Target, a TonB C-terminal domain-containing protein from Roseomonas: MRRHALALLALLPFLPPAARAQDVPRDPSAQLIDTLIHHIAPCRGDVPVPPDAVLEFEVQVDAAGRVLAVRPAYRRPPMRQELRPLYEDLRRALFDPRCGPLPLSRPQILLLNRSILVFYGSALRRS

Starting nanobody: QVQLVESGGGLVQPGRSLRLSCAASGYDIDDYYMAWYRQAPGKQRELVASIYPFDRTNYADSVKGRFTISRDNGKNTVYLQMNSLKPEDTAVYYCNVGGRYYWGQGTQVTVSS

Co-folded model of the target and the binder:
Amino acid sequence: MRRHALALLALLPFLPPAARAQDVPRDPSAQLIDTLIHHIAPCRGDVPVPPDAVLEFEVQVDAAGRVLAVRPAYRRPPMRQELRPLYEDLRRALFDPRCGPLPLSRPQILLLNRSILVFYGSALRRS
Amino acid sequence: QVQLVESGGGLVQPGRSLRLSCAASGYDIDDYYMAWYRQAPGKQRELVASIYPFDRTNYADSVKGRFTISRDNGKNTVYLQMNSLKPEDTAVYYCNVGGRYYWGQGTQVTVSS
Repeated sequence: MRRHALALLALLPFLPPAARAQDVPRDPSAQLIDTLIHHIAPCRGDVPVPPDAVLEFEVQVDAAGRVLAVRPAYRRPPMRQELRPLYEDLRRALFDPRCGPLPLSRPQILLLNRSILVFYGSALRRS
Repeated sequence: QVQLVESGGGLVQPGRSLRLSCAASGYDIDDYYMAWYRQAPGKQRELVASIYPFDRTNYADSVKGRFTISRDNGKNTVYLQMNSLKPEDTAVYYCNVGGRYYWGQGTQVTVSS
């Protein structure tokens, strides 16, 4: 299974069904996103976070967790224009040397480098 | 998908200048760390200069003050301005995107009397 972290993905449903929301194990991608959000929070500007915001983008890192690329997710709907300032704030924070390198384990680096990250406004507002 | 076209190499005398270009297609260079590497015969490929989004730059000690990396997002192109060229700058110069994943074919720079 050279392309899959199947054990990580198989353990966590990504969106909890309404009937199972209270104790559903976290998706490994959601844990990764929460780690990123908390780590870059000191480098973020004071930019509005709409409560319904959904941002899809890709982050590439090297083996030490230094950020090499941030781009909107390929072949996904274009980002809503009102979300552009939030996206640029997140991109700037990810590239800020004060918040680099990202504190990722090797499995998290491998997951990050092959994943589309989904950032929800609710998660960003809690940070 | 990703294509990189390097150009601007040539044969020049010591003390002269060259400007290398790396034109990219298939992606927006403003999203990426970009770098120039060089490799002389019999030597390992070495980093020469790099540029991050928001224009933070880094240089090898051997080229500081002589070389300048820059980019033009409108032309989707990264440049290496090489001034005060020395014979030890003779190498094939390679453009790199994202730290190691995409490489051009290279452009030869030869500095010789």

The target site has two parts: a strand from Leu68 to Pro72, and a mostly helical patch presenting Glu88, Arg91, Arg92, Phe95, Asp96 and Pro97. The nanobody's CDR1 loop pairs with the strand and reaches Arg91, while CDR2 rests on the patch. Numbering is sequential along each chain, not an antibody scheme, and every substitution is in the nanobody. All structures and binding changes here are computed, not measured in the lab.

## Candidate 1: positions 30 and 54

Problem: Is predicted binding stronger or weaker with Asp30→Tyr/Phe54→Leu?

Solution: Weaker. In the starting design, CDR1's Asp30 forms a salt bridge and a backbone hydrogen bond with target Arg91, while CDR2's Phe54 lies against target Arg91 and Arg92. The candidate gives up both the charge and that ring, and has no reliable pose. Either loss could matter.

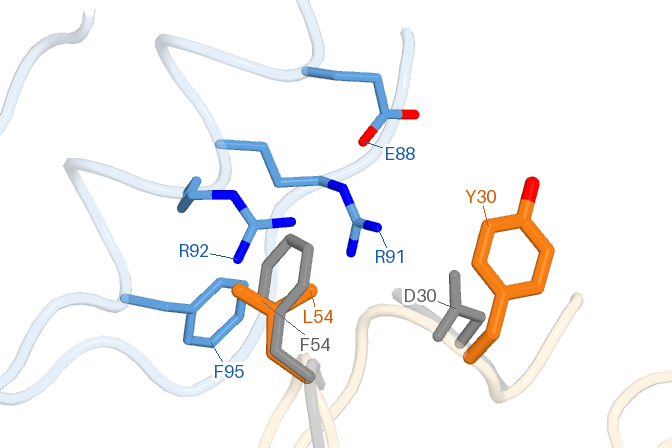
Phe54→Leu/Asp30→Tyr overlaid on the earlier pose near target Arg91 and Arg92, with old side chains gray, new ones orange and target residues blue. Only one of the repeated predictions is pictured each time, with dashes for its possible hydrogen bonds; some don't hold up in repeat predictions, and the text doesn't count them.

## Candidate 2: positions 33, 52 and 56

Problem: Is Tyr33→Leu/Tyr52→Thr/Arg56→Trp likely to harm binding?

Solution: No, a large benefit is predicted. Leu33 keeps tyrosine's backbone pairing and packing with target Leu68 and adds Arg66. Thr52 still touches target Phe95. Arg56 hydrogen-bonded to the target's Phe95 backbone and touched Pro97; Trp56 trades that bond for contact across Arg92, Phe95, Asp96 and Pro97. Its broad ring plausibly helps, though the three effects are not separated. All three carry forward.

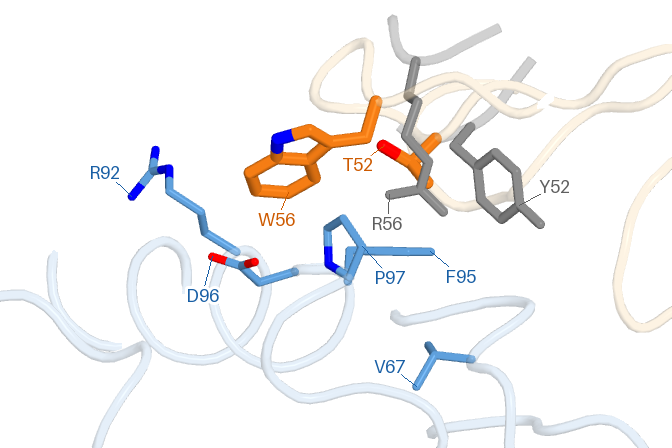
Arg56→Trp/Tyr52→Thr beside target Arg92, Phe95, Asp96 and Pro97.

## Candidate 3: position 31

Problem: Does Asp31→His undermine the best design so far?

Solution: No, it improves predicted binding. Both residues pair backbones with target Val70 and lean on Arg71, so the contacts alone don't explain the gain. Histidine's flat ring may sit better against the arginine. His31 is kept.

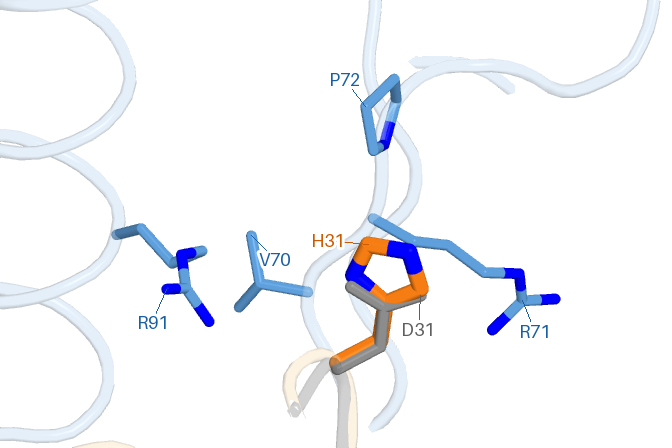
Asp31→His beside target Val70 and Arg71.

## Candidate 4: positions 31 and 56

Problem: Does His31→Asp/Trp56→Arg strengthen or weaken modelled binding?

Solution: It weakens it greatly. These reversions remove His31's ring from target Arg71 and Trp56's from the Phe95 patch, and no dependable pose remains. Position 31 alone made a smaller difference in candidate 3, which suggests that Trp56 matters too.

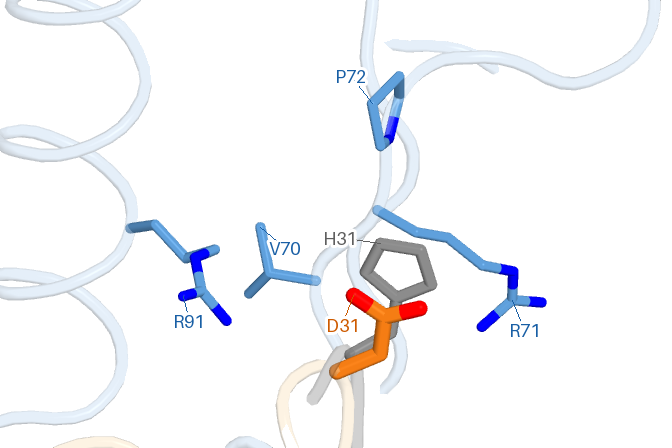
His31→Asp near target Val70 and Arg71.

## Candidate 5: positions 33 and 98

Problem: Would you expect Leu33→Ala/Gly98→Tyr to hurt binding?

Solution: Yes, predicted binding falls sharply. Ala33 retains the backbone bond to target Leu68 but loses leucine's packing against it. In CDR3, Tyr98 now presses on Leu68, which glycine only grazed. The new ring apparently cannot replace the lost packing, or is itself a burden.

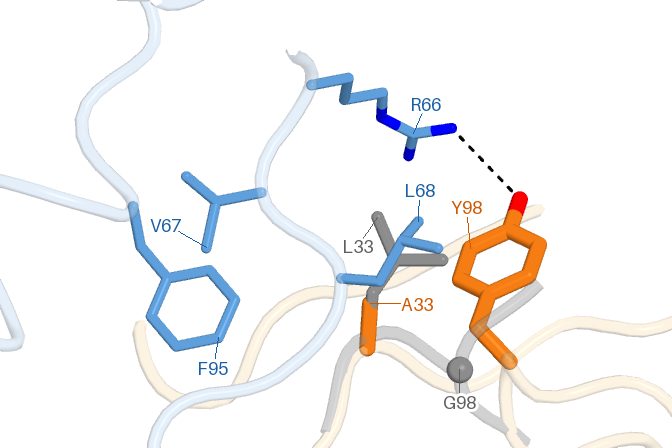
Leu33→Ala/Gly98→Tyr around target Leu68.

## Candidate 6: positions 30, 98 and 99

Problem: Does Asp30→Glu/Gly98→Tyr/Gly99→Glu set back the best design so far?

Solution: Yes, predicted binding drops. The longer Glu30 keeps the backbone bond to target Arg91 but loses the salt bridge. Tyr98 gains contact with target Gln60, Leu68 and Ala69, while Glu99 loses glycine's faint touch on Leu68. Acid reach may matter at 30, though the glycine replacements could share the blame.

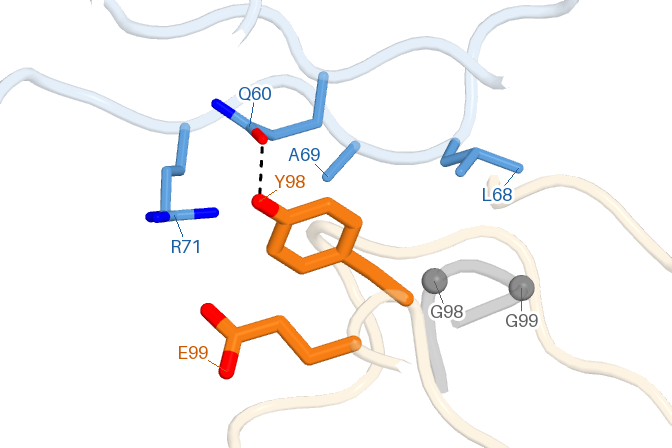
Gly98→Tyr/Gly99→Glu near target Gln60, Leu68 and Ala69.

## Candidate 7: position 54

Problem: Stronger or weaker: what is predicted for Phe54→Ile?

Solution: Much weaker. Phe54 now spans target Arg91, Arg92 and Phe95, but isoleucine reaches only the last two. The nanobody's Trp56 also loses target Arg92, Phe95 and Asp96. The flat phenyl ring seems both to cover the arginines and to help seat its neighbour, which a branched aliphatic chain does poorly.

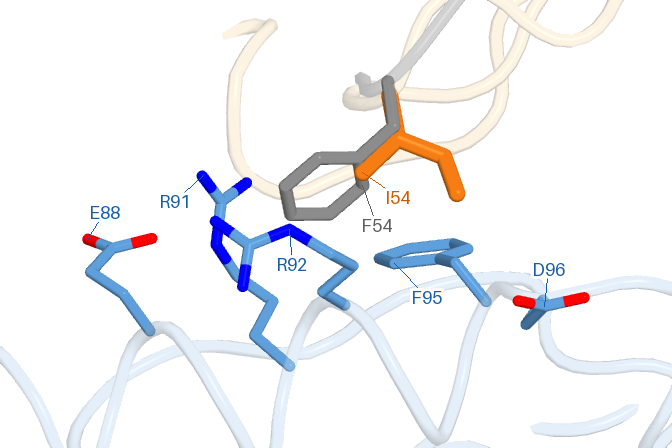
Phe54→Ile among target Arg91, Arg92, Phe95 and Asp96.

## Candidate 8: positions 98 and 101

Problem: Is Gly98→Arg/Tyr101→Phe likely to be harmful?

Solution: Yes, the predicted loss is large. Arg98 settles against target Leu68, while Phe101 gives up tyrosine's marginal contact with target Gln60. These small contact changes don't account for the result. A bulky, charged residue may fit badly where glycine allowed a flexible loop.

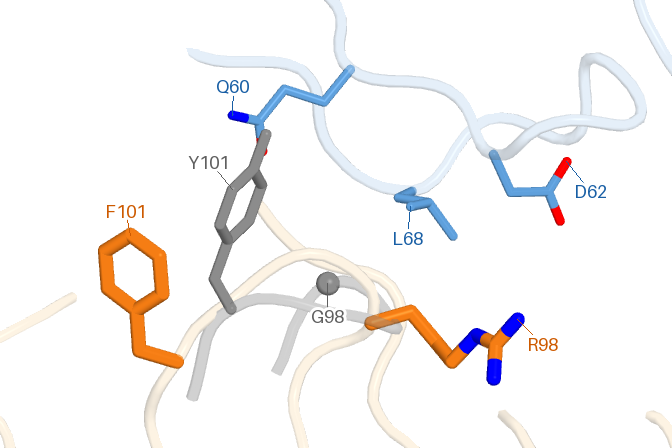
Gly98→Arg/Tyr101→Phe near target Gln60 and Leu68.

## Candidate 9: position 31

Problem: Does His31→Glu undercut what the best design so far does well?

Solution: Yes, it lowers predicted binding. Glu31 preserves the backbone bond to target Val70 and the packing on Arg71, so the contacts again offer no explanation. An acid beside arginine sounds attractive, but neither aspartate nor glutamate forms a salt bridge here, and both trail histidine.

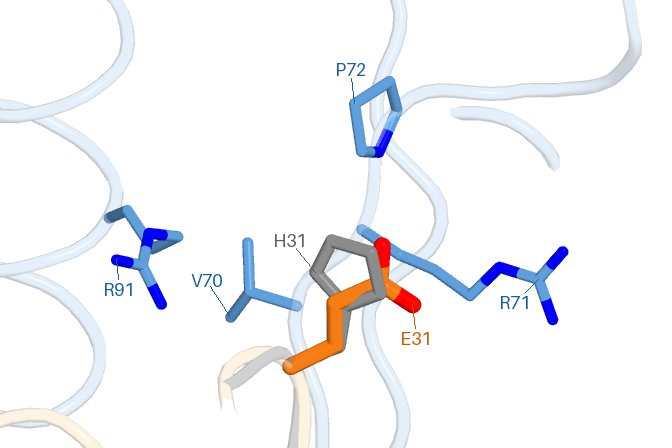
His31→Glu beside target Val70 and Arg71.

## Candidate 10: position 33

Problem: Is the Leu33→Asp candidate predicted to bind more strongly or more weakly?

Solution: Far more weakly. Leu33 makes a hydrophobic contact with target Leu68 beside their backbone bond, and with aspartate the complex cannot be placed reliably. Pressing a charge against that greasy side chain is probably costly.

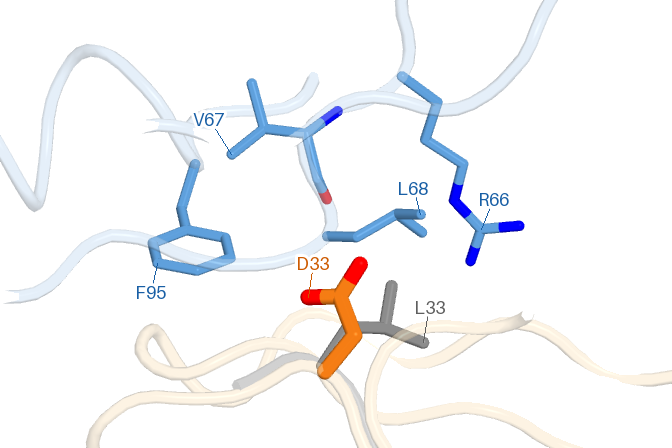
Leu33→Asp overlaid on the earlier pose near target Arg66 and Leu68.

## Candidate 11: positions 50 and 54

Problem: Should we expect Ser50→Tyr/Phe54→Tyr to damage binding?

Solution: Yes, severely in the prediction, which yields no trustworthy pose. CDR2's Ser50 had no lasting target contact, and a large ring there may crowd the loop. Tyr54 adds a hydroxyl to the ring that lay on target Arg91, Arg92 and Phe95. Either could be responsible.

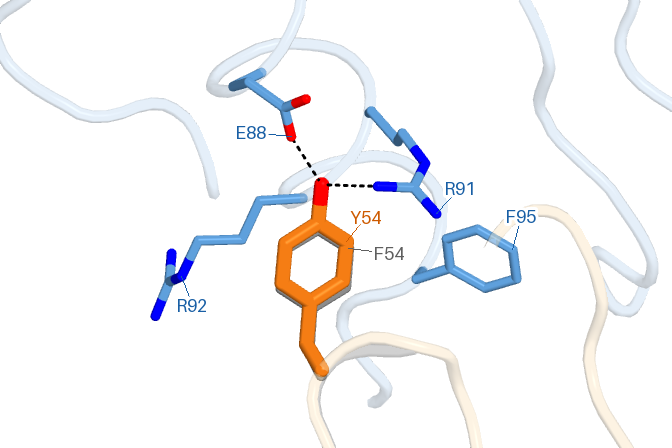
Phe54→Tyr near target Glu88, Arg91, Arg92 and Phe95.

## Candidate 12: positions 30, 32 and 54

Problem: Does Asp30→Lys/Tyr32→Phe/Phe54→Tyr undermine the best design so far?

Solution: Yes, predicted binding is much worse. Tyr54 keeps the ring's packing and adds hydrogen bonds to target Glu88, Arg91 and the Arg92 backbone. Phe32 keeps target Ala69 and adds Arg71. Lys30, however, retains only the backbone bond to target Arg91, replacing a salt bridge with like charges. Repulsion is a plausible cause, but it is not isolated.

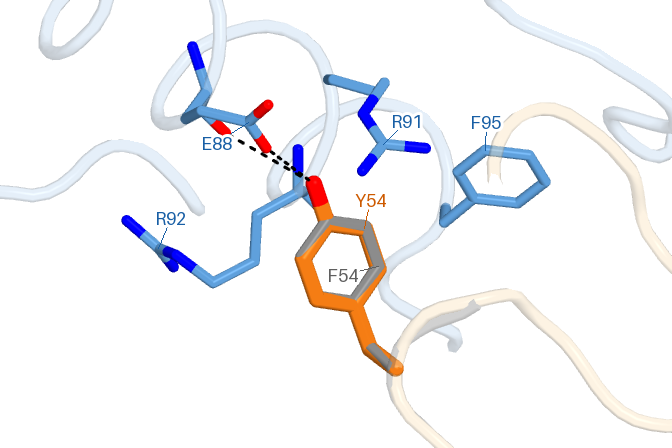
Phe54→Tyr among target Glu88, Arg91, Arg92 and Phe95.

## Candidate 13: positions 100 and 101

Problem: Which word fits predicted binding for Arg100→Ser/Tyr101→Arg, stronger or weaker?

Solution: Stronger. In CDR3, Arg100 only brushed target Val61, Leu68 and Asn113, and Tyr101 brushed Gln60. Neither replacement makes lasting contact, so the contacts leave the gain unexplained; the loop may simply sit more comfortably. Both substitutions carry forward.

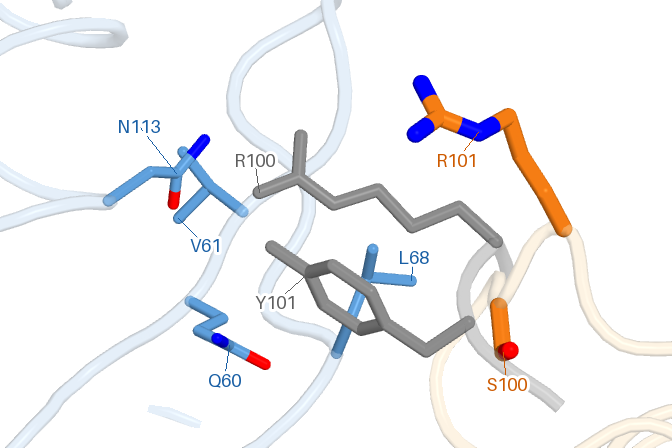
Arg100→Ser/Tyr101→Arg with target Gln60, Val61, Leu68 and Asn113.

## Candidate 14: positions 33 and 54

Problem: Is Leu33→Tyr/Phe54→Thr likely to harm binding?

Solution: Yes, a steep decline is predicted. Tyr33 holds target Leu68 as leucine did, and the nanobody's Tyr32 gains a hydrogen bond to target Arg71. But little Thr54 touches only target Arg92, losing Arg91 and Phe95, and Trp56 lets go of Arg92 and Phe95. The resemblance to candidate 7 points toward the missing ring at 54.

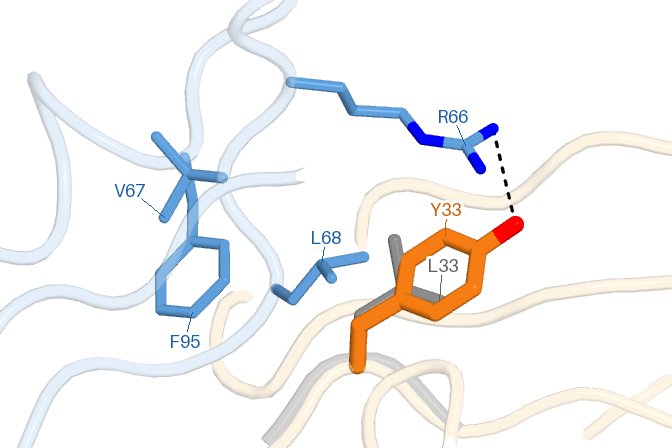
Leu33→Tyr beside target Arg66 and Leu68.

## Candidate 15: position 53

Problem: Does Pro53→Phe work against the best design so far?

Solution: Yes, predicted binding suffers heavily. CDR2's Pro53 rests on target Phe95, and with phenylalanine no convincing pose emerges. Compact, rigid proline probably shapes the turn that presents Phe54 and Trp56, and the larger ring may not fit.

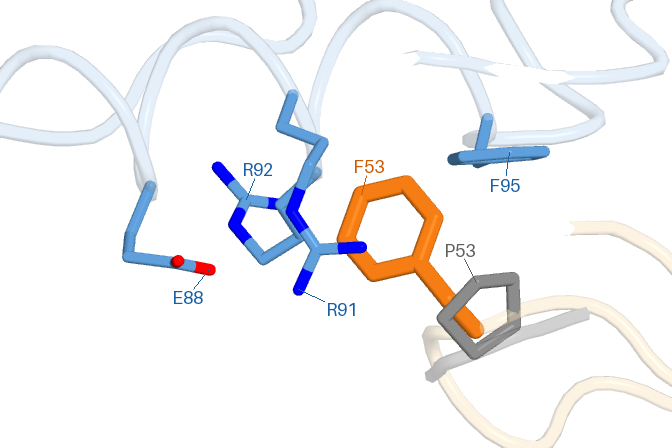
Pro53→Phe overlaid on the earlier pose near target Arg91 and Phe95.

## Candidate 16: positions 30, 33 and 53

Problem: Does Asp30→Ser/Leu33→Phe/Pro53→Ser make modelled binding stronger or weaker?

Solution: Much weaker, with the pose left uncertain. The candidate removes the acid facing target Arg91, enlarges the side chain on Leu68 and takes the proline off Phe95. With three contact points disturbed, none can be singled out.

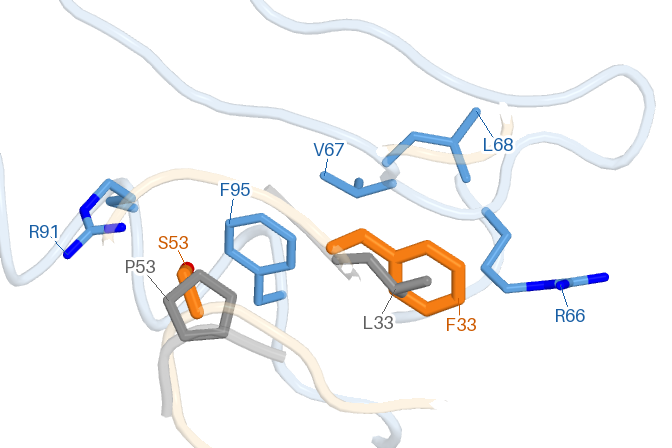
Leu33→Phe/Pro53→Ser overlaid on the earlier pose near target Leu68 and Phe95.

## Candidate 17: positions 52 and 53

Problem: Is Thr52→Ser/Pro53→Ser likely to cost binding?

Solution: Yes, a great deal by prediction, and no firm pose is found. Both original residues lean on target Phe95. Two serines offer that ring less nonpolar surface and probably loosen the loop.

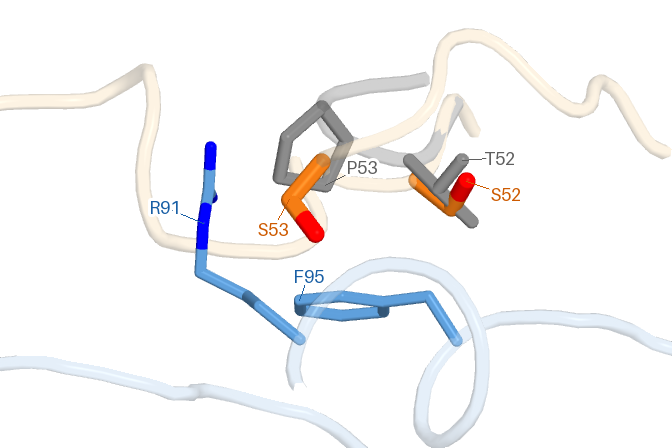
Pro53→Ser/Thr52→Ser overlaid on the earlier pose near target Arg91 and Phe95.

## What this target wants

The best design overall is candidate 13, carrying Asp31→His/Tyr33→Leu/Tyr52→Thr/Arg56→Trp/Arg100→Ser/Tyr101→Arg. It has a confidently modelled interface and far better predicted binding than the start.

Final nanobody: QVQLVESGGGLVQPGRSLRLSCAASGYDIDHYLMAWYRQAPGKQRELVASITPFDWTNYADSVKGRFTISRDNGKNTVYLQMNSLKPEDTAVYYCNVGGSRYWGQGTQVTVSS

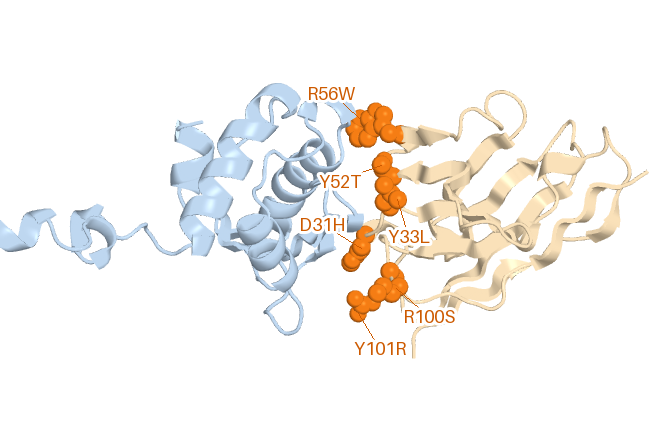
The whole final complex, with the target pale blue, the nanobody pale orange and side chains that differ from the start as orange spheres.

Along the target's strand, the predictions favor backbone pairing from nanobody positions 31 and 33. They prefer histidine to an acid at 31, against target Arg71, and hydrophobic leucine at 33, against Leu68, with Tyr32 covering Ala69 between them. A short acid at 30 appears to suit target Arg91, although that position was never changed alone.

On the helical patch, they favor a cluster around target Phe95: compact Thr52, rigid Pro53, a phenyl ring at 54 across Arg91 and Arg92, and broad Trp56 reaching to Pro97.

They argue against an acid at 33, losing the ring at 54 and replacing Pro53. Tyrosine at 54 and bulk at 50 or 98 also fare poorly, though only in combinations. Extra contacts at the edges are no guarantee of better predicted binding, and the favored CDR3 stays largely clear of the target.